Researcher: The surface in question is a stretch of strands, edged by loops and a short helix, on the C2 tensin-type domain of bovine auxilin. The design meant to cover it is a 68-residue minibinder.

Target: FKPLTIKSITVSPVPFFNKQRNGCRPYCDVLIGETKIYTTCADFERMKEYRVQDGKIFIPLSITVQGDVVVSMYHLRSTIGSRLQAKVTNTQIFQLQFHTGFIPLDTTVLKFTKPELDACDVPEKYPQLFQVTLDVELQ

Starting binder: SRRARDVARMRAFMRRNKRRGGSLTLAEVEAIRDEGLRYLRENGLNDAKLVSAFFRLVRKLRAIARAR

In silico complex, binder last:
Amino acid sequence: FKPLTIKSITVSPVPFFNKQRNGCRPYCDVLIGETKIYTTCADFERMKEYRVQDGKIFIPLSITVQGDVVVSMYHLRSTIGSRLQAKVTNTQIFQLQFHTGFIPLDTTVLKFTKPELDACDVPEKYPQLFQVTLDVELQ
Amino acid sequence: SRRARDVARMRAFMRRNKRRGGSLTLAEVEAIRDEGLRYLRENGLNDAKLVSAFFRLVRKLRAIARAR
Repeated sequence: FKPLTIKSITVSPVPFFNKQRNGCRPYCDVLIGETKIYTTCADFERMKEYRVQDGKIFIPLSITVQGDVVVSMYHLRSTIGSRLQAKVTNTQIFQLQFHTGFIPLDTTVLKFTKPELDACDVPEKYPQLFQVTLDVELQ
Repeated sequence: SRRARDVARMRAFMRRNKRRGGSLTLAEVEAIRDEGLRYLRENGLNDAKLVSAFFRLVRKLRAIARAR
């Protein structure tokens, strides 16, 4: 199968996963088959929070993939755990999947509307016209 | 048309295996993946939504089989 570079991911409008329900602190995982090959997750304080007024989430990836590809996005949250220590957890925002062998040669963008996404379980957390796009380049 | 019949056959294959979900072993899931991929390639079925739906099904079937 031909390799494909995912240059970036854009999520628009910004979904409502934080406590104030006006944004999220997102990270992406990229898997080939069942193996995670890349994550943008870092320490909680290093992750950017996006607000609805930002209009979109834009995350550069520049990761080359081949075969059965999964991209998952999570909201990172910090809560007070036992003994008043901060505990970092996540909630999945969406999952998408494609196979690089079936992407047309001249494709530069992959677009996913909400019906084409998985793990969008709580409707009130997503704005109208929620969509995910991947800027791609076939190798 | 031939393409419409090939797509319908592929979707029927997917539906049959979705119904088997909880009874499949990991080895059986991988065989289903290989058979479906071969069918898509041999019949020139390259519709991105169909292909994505198939690999999504395979991933769900794997998850079910592993949880057992």

Modeller: Every structure and binding outcome here is computed rather than measured. Each mutant is compared with the parent sequence, the best binder so far.

Researcher: Does Arg41Ala + Phe55Leu, in binder helices 2 and 3, improve binding?

Modeller: The starting binder cannot be placed reliably, so its contacts are unknown. Yes, this is a predicted improvement, and it becomes the parent sequence. Leu55 rests against target Phe98 and His99, while Ala41 grazes target Phe102. Smaller side chains may fit better, though neither earns separate credit.

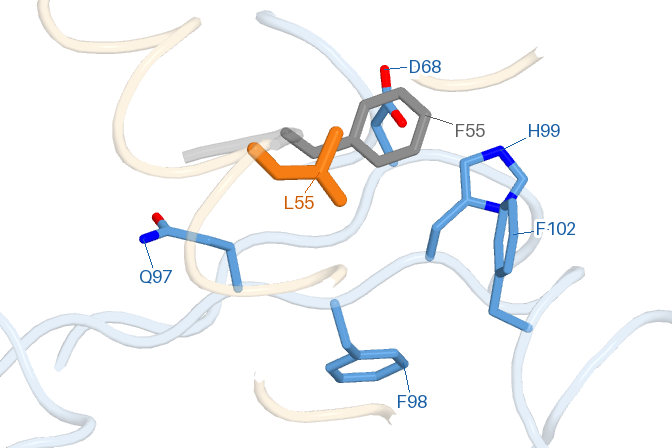
Phe55Leu, with the old side chain gray, the new orange, and target residues including Phe98 and His99 blue. The close-ups each come from a single predicted structure, whose polar contacts are dashed; the text counts only contacts that most of the models share.

Researcher: Does Lys49Arg, in helix 3, improve recognition?

Modeller: Lys49 forms a salt bridge with target Glu116. Predicted recognition is unaffected, so lysine stays. Arginine makes the same bridge, suggesting either positive side chain serves.

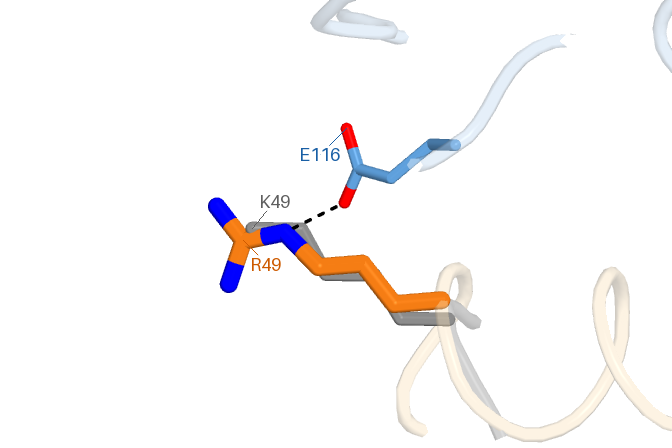
Lys49Arg beside target Glu116.

Researcher: Does Lys49Asn improve complementarity?

Modeller: This replaces the same partner of Glu116. No, modelled binding worsens, and the binder's placement becomes uncertain. Short, neutral asparagine probably cannot replace the charge pairing.

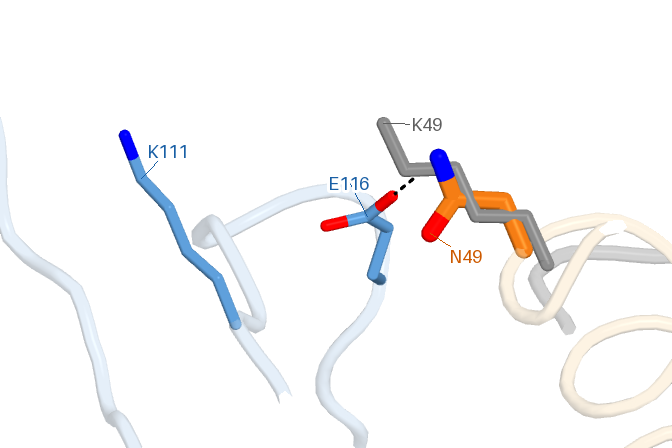
Lys49Asn with target Lys111 and Glu116.

Researcher: Is Leu55Met + Arg66Ala, both in helix 3, an improvement?

Modeller: Leu55 touches target Phe98 and His99, and Arg66 pairs with target Glu34. Predicted binding is neither better nor worse, so neither is kept. Met55 contacts target Asp68 and His99. The Glu34 bridges from binder positions 62 and 66 both vanish, so they may be dispensable, or offset by other changes.

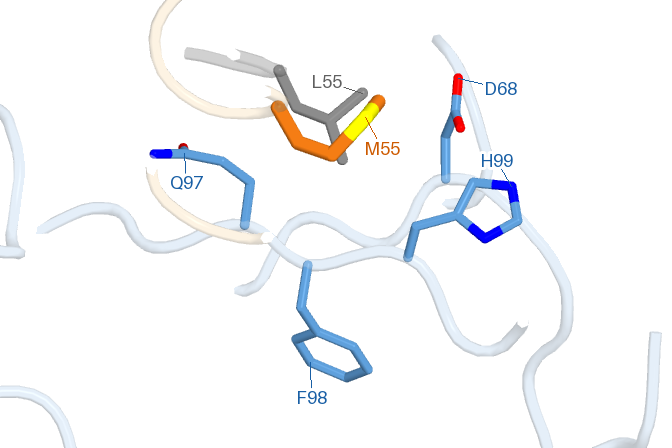
Leu55Met with target Asp68, Phe98 and His99.

Researcher: Does Leu40Met + Arg56Thr confer better recognition?

Modeller: Leu40, in helix 2, lies against target Phe102. Arg56, in helix 3, contacts target Gln97, hydrogen-bonds to the Glu116 backbone and bridges to Asp118. Computed recognition worsens, with no dependable bound arrangement. Losing arginine's reach and charge is a plausible cause, but Met40 may contribute.

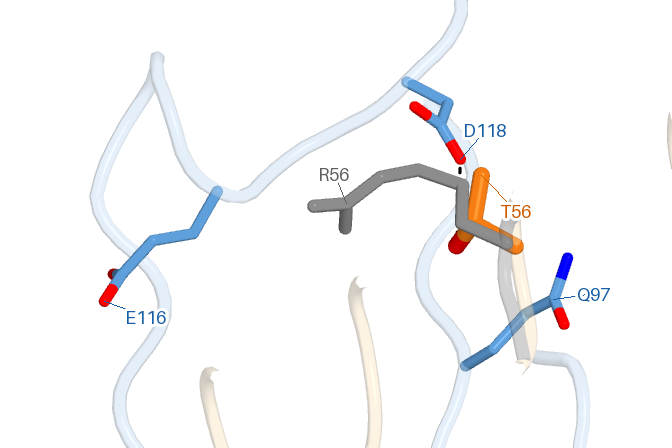
Arg56Thr with target Gln97, Glu116 and Asp118.

Researcher: Does Val51Ile + Arg56Lys make the interface more complementary?

Modeller: Val51, in helix 3, touches target Phe102, and Arg56 has the contacts just described. Predicted binding is about unchanged, and the parent sequence stays. Lysine's charge may suffice, but this mutant cannot be positioned confidently, so that reading is doubtful.

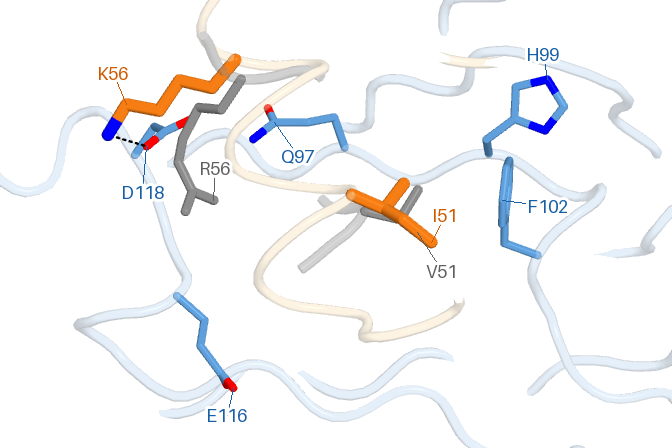
Val51Ile + Arg56Lys with target Phe102, Glu116 and Asp118.

Researcher: Does Leu45Val + Arg59Met represent an improvement?

Modeller: Leu45, in the loop between helices 2 and 3, brushes target Phe102, while Arg59, in helix 3, meets target Val70. Yes, an improvement is predicted, and both carry forward. Val45 still only brushes Phe102, binder Ala41 now settles against that ring, and Met59 touches target Gln97. The smaller loop residue may let helix 2 sit closer, though its effect is not isolated.

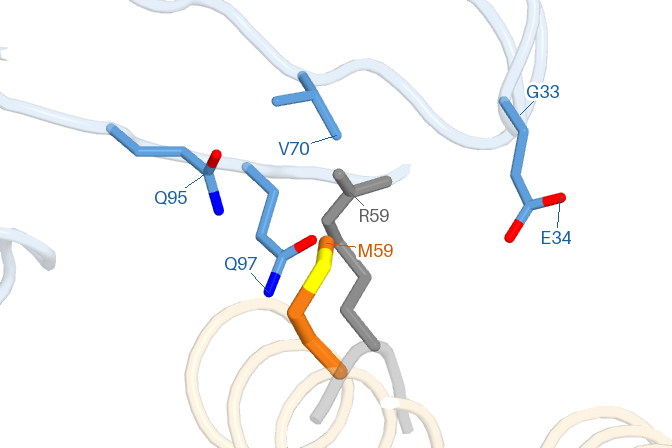
Arg59Met with target Val70 and Gln97.

Researcher: Does Leu37Met, in helix 2, improve recognition?

Modeller: Leu37 leans on target Phe102. Modelled recognition is unaffected, so leucine remains. Methionine also reaches target His99, but binder Ala41 loses Phe102, perhaps an even trade.

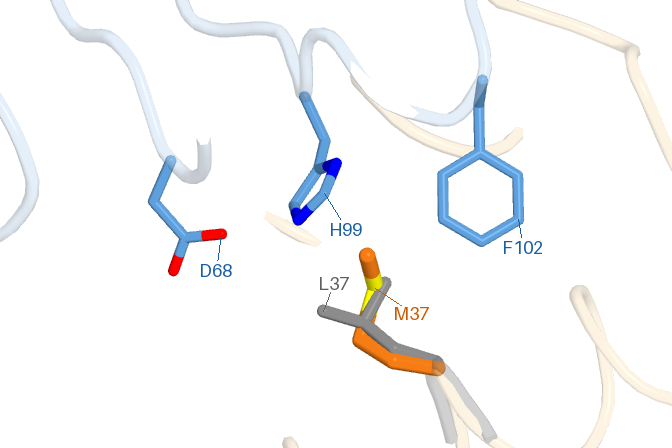
Leu37Met with target His99 and Phe102.

Researcher: Does Leu55Arg improve the fit?

Modeller: Leu55 sits against target Phe98 and His99. No, predicted binding worsens greatly, and no reliable complex emerges. Burying a long, charged side chain where leucine fits is probably costly.

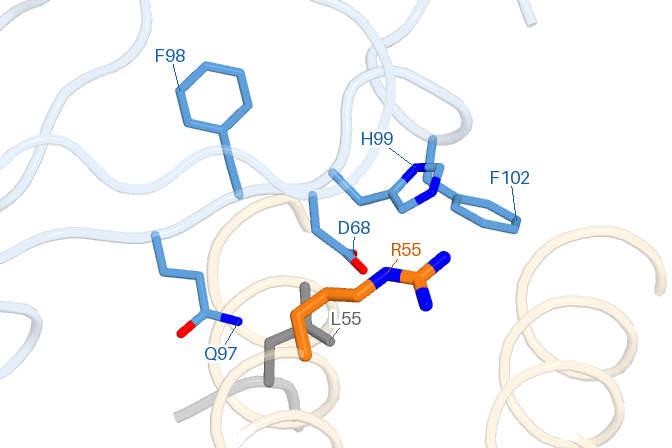
Leu55Arg with target Asp68, Phe98 and His99.

Researcher: Is Arg33Tyr + Met59Arg an improvement in binding?

Modeller: Arg33, in helix 2, bridges to target Asp68, and Met59 touches target Gln97. Yes, it is a computed improvement and becomes the parent sequence. Tyr33 lightly touches target Asp68 and His99, Arg59 spans target Val70 and Gln97, and binder Lys60 gains a bridge to target Asp118. Either substitution could be responsible, but methionine at 59 appears unnecessary.

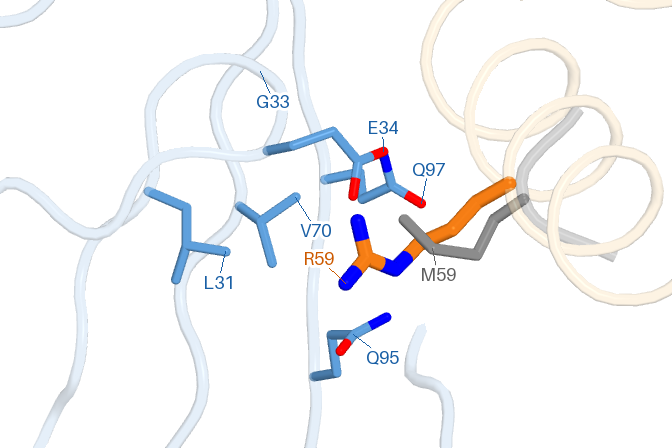
Met59Arg with target Glu34, Val70 and Gln97.

Researcher: Does Tyr33Asn + Ala41Glu confer improved recognition?

Modeller: Tyr33 skims target Asp68 and His99, and Ala41 contacts target Phe102. Predicted recognition is unaffected, and neither is adopted. Asn33 makes no lasting contact, while Glu41 still meets Phe102. Both positions seem fairly tolerant.

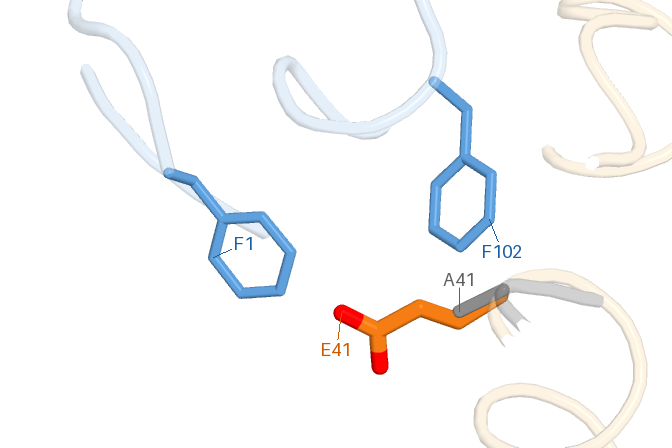
Ala41Glu with target Phe1 and Phe102.

Researcher: Does Ala31Glu, in helix 2, improve complementarity?

Modeller: Ala31 has no consistent target contact. Modelled binding is unchanged, so alanine stays. Glutamate finds no partner either, probably because it lies outside the interface.

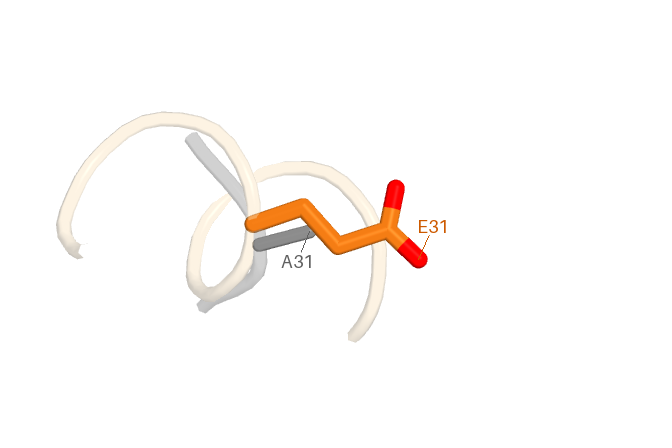
Ala31Glu, with no target residue close enough to draw.

Researcher: Does Ala41Arg + Val45Leu bind better?

Modeller: Ala41 rests on target Phe102, which Val45 just reaches. No, this is a predicted regression. Both replacements merely graze the ring, and binder residues 55, 56 and 59 each lose a contact. The combined bulk may shift how helix 3 sits.

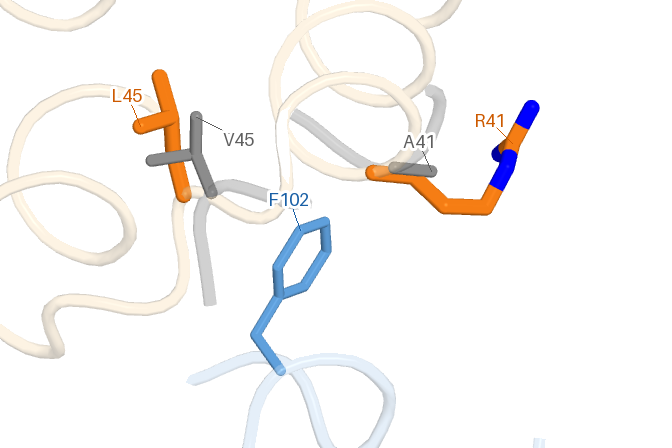
Ala41Arg + Val45Leu beside target Phe102.

Researcher: Does Ala48Tyr, early in helix 3, improve recognition?

Modeller: Ala48 makes only glancing contact with target Phe102 and Ile103. Yes, predicted recognition improves greatly, and Tyr48 joins the parent sequence. It lies against target Leu110 and Phe112 and hydrogen-bonds to the Lys111 backbone. The ring likely covers nonpolar surface beyond alanine's reach, with the hydrogen bond holding it in place.

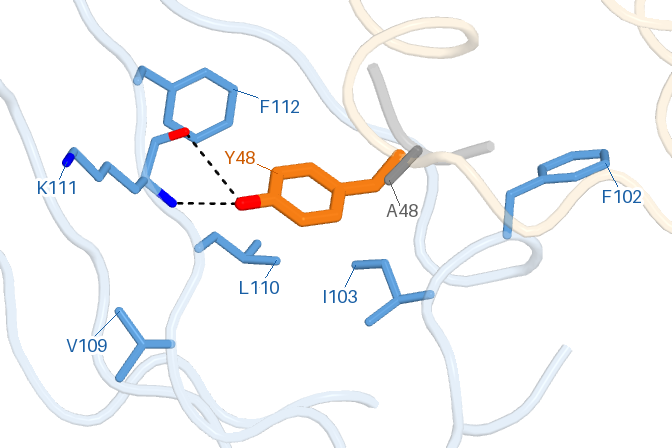
Ala48Tyr with target Leu110, Lys111 and Phe112.

Researcher: Does Ala41Arg + Arg56Gln improve complementarity?

Modeller: Ala41 touches target Phe102. Arg56 meets target Gln97 and Glu116, bonds to the Leu117 backbone and bridges to Asp118. Computed binding is unchanged, so neither is kept. Arg41 retains Phe102, and Gln56 loses the bridge but touches Asp118 and hydrogen-bonds to the Glu116 backbone. A long, neutral polar residue may suffice at 56, at least alongside Tyr48.

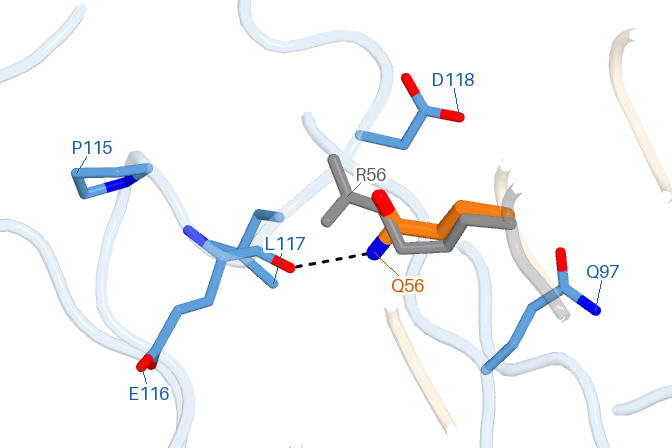
Arg56Gln with target Glu116, Leu117 and Asp118.

Researcher: Is Leu37Met + Ala41Arg an improvement?

Modeller: Both original residues touch target Phe102, and Leu37 also meets target His99. Predicted binding is neither better nor worse, and the parent sequence stands. The replacements keep those contacts, suggesting their aliphatic stretches serve equally well. Binder Tyr48 loses target Phe112, and binder Tyr33 a hydrogen bond to target Asp68; the contacts do not explain why this is tolerated.

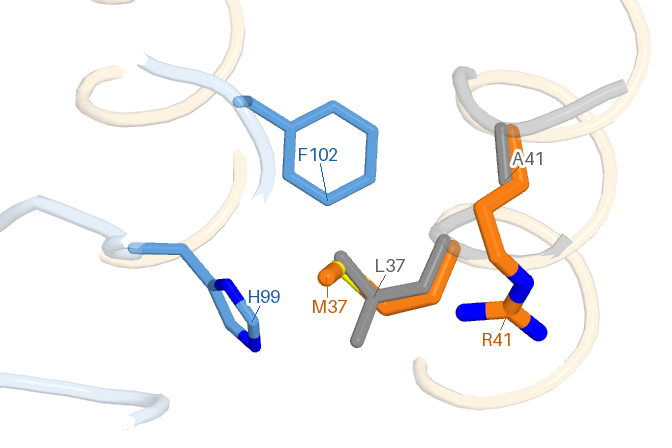
Leu37Met + Ala41Arg with target His99 and Phe102.

Researcher: Which design is best overall?

Modeller: The one carrying Arg33Tyr + Arg41Ala + Leu45Val + Ala48Tyr + Phe55Leu. It is predicted to bind far better than the start, with a confidently modelled interface.

Final binder: SRRARDVARMRAFMRRNKRRGGSLTLAEVEAIYDEGLRYLAENGVNDYKLVSAFLRLVRKLRAIARAR

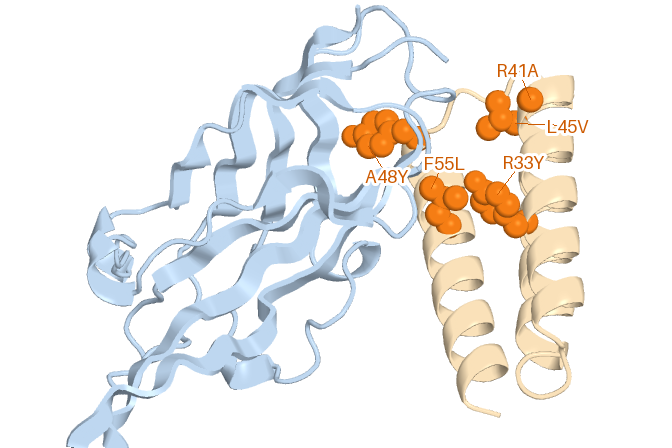
The final complex, with the target pale blue, the binder pale orange and side chains that differ from the start as orange spheres.

Researcher: What does this target want from a binder?

Modeller: The predictions favor an interface carried mainly by helix 3. It needs tyrosine at 48 against target Leu110 and Phe112, lysine or arginine at 49 for target Glu116, and leucine or methionine at 55 beside target His99. Position 56 suits a long polar side chain, with arginine bridging to target Asp118.

Binder Leu37, Leu40 and Val51 supply nonpolar contact around target Phe102. Nearby, the compact pair Ala41 and Val45 is favored, although 41 accepts larger residues while 45 is valine.

The predictions argue against arginine at 55, asparagine at 49, Met40 together with Thr56, and Arg41 together with Leu45.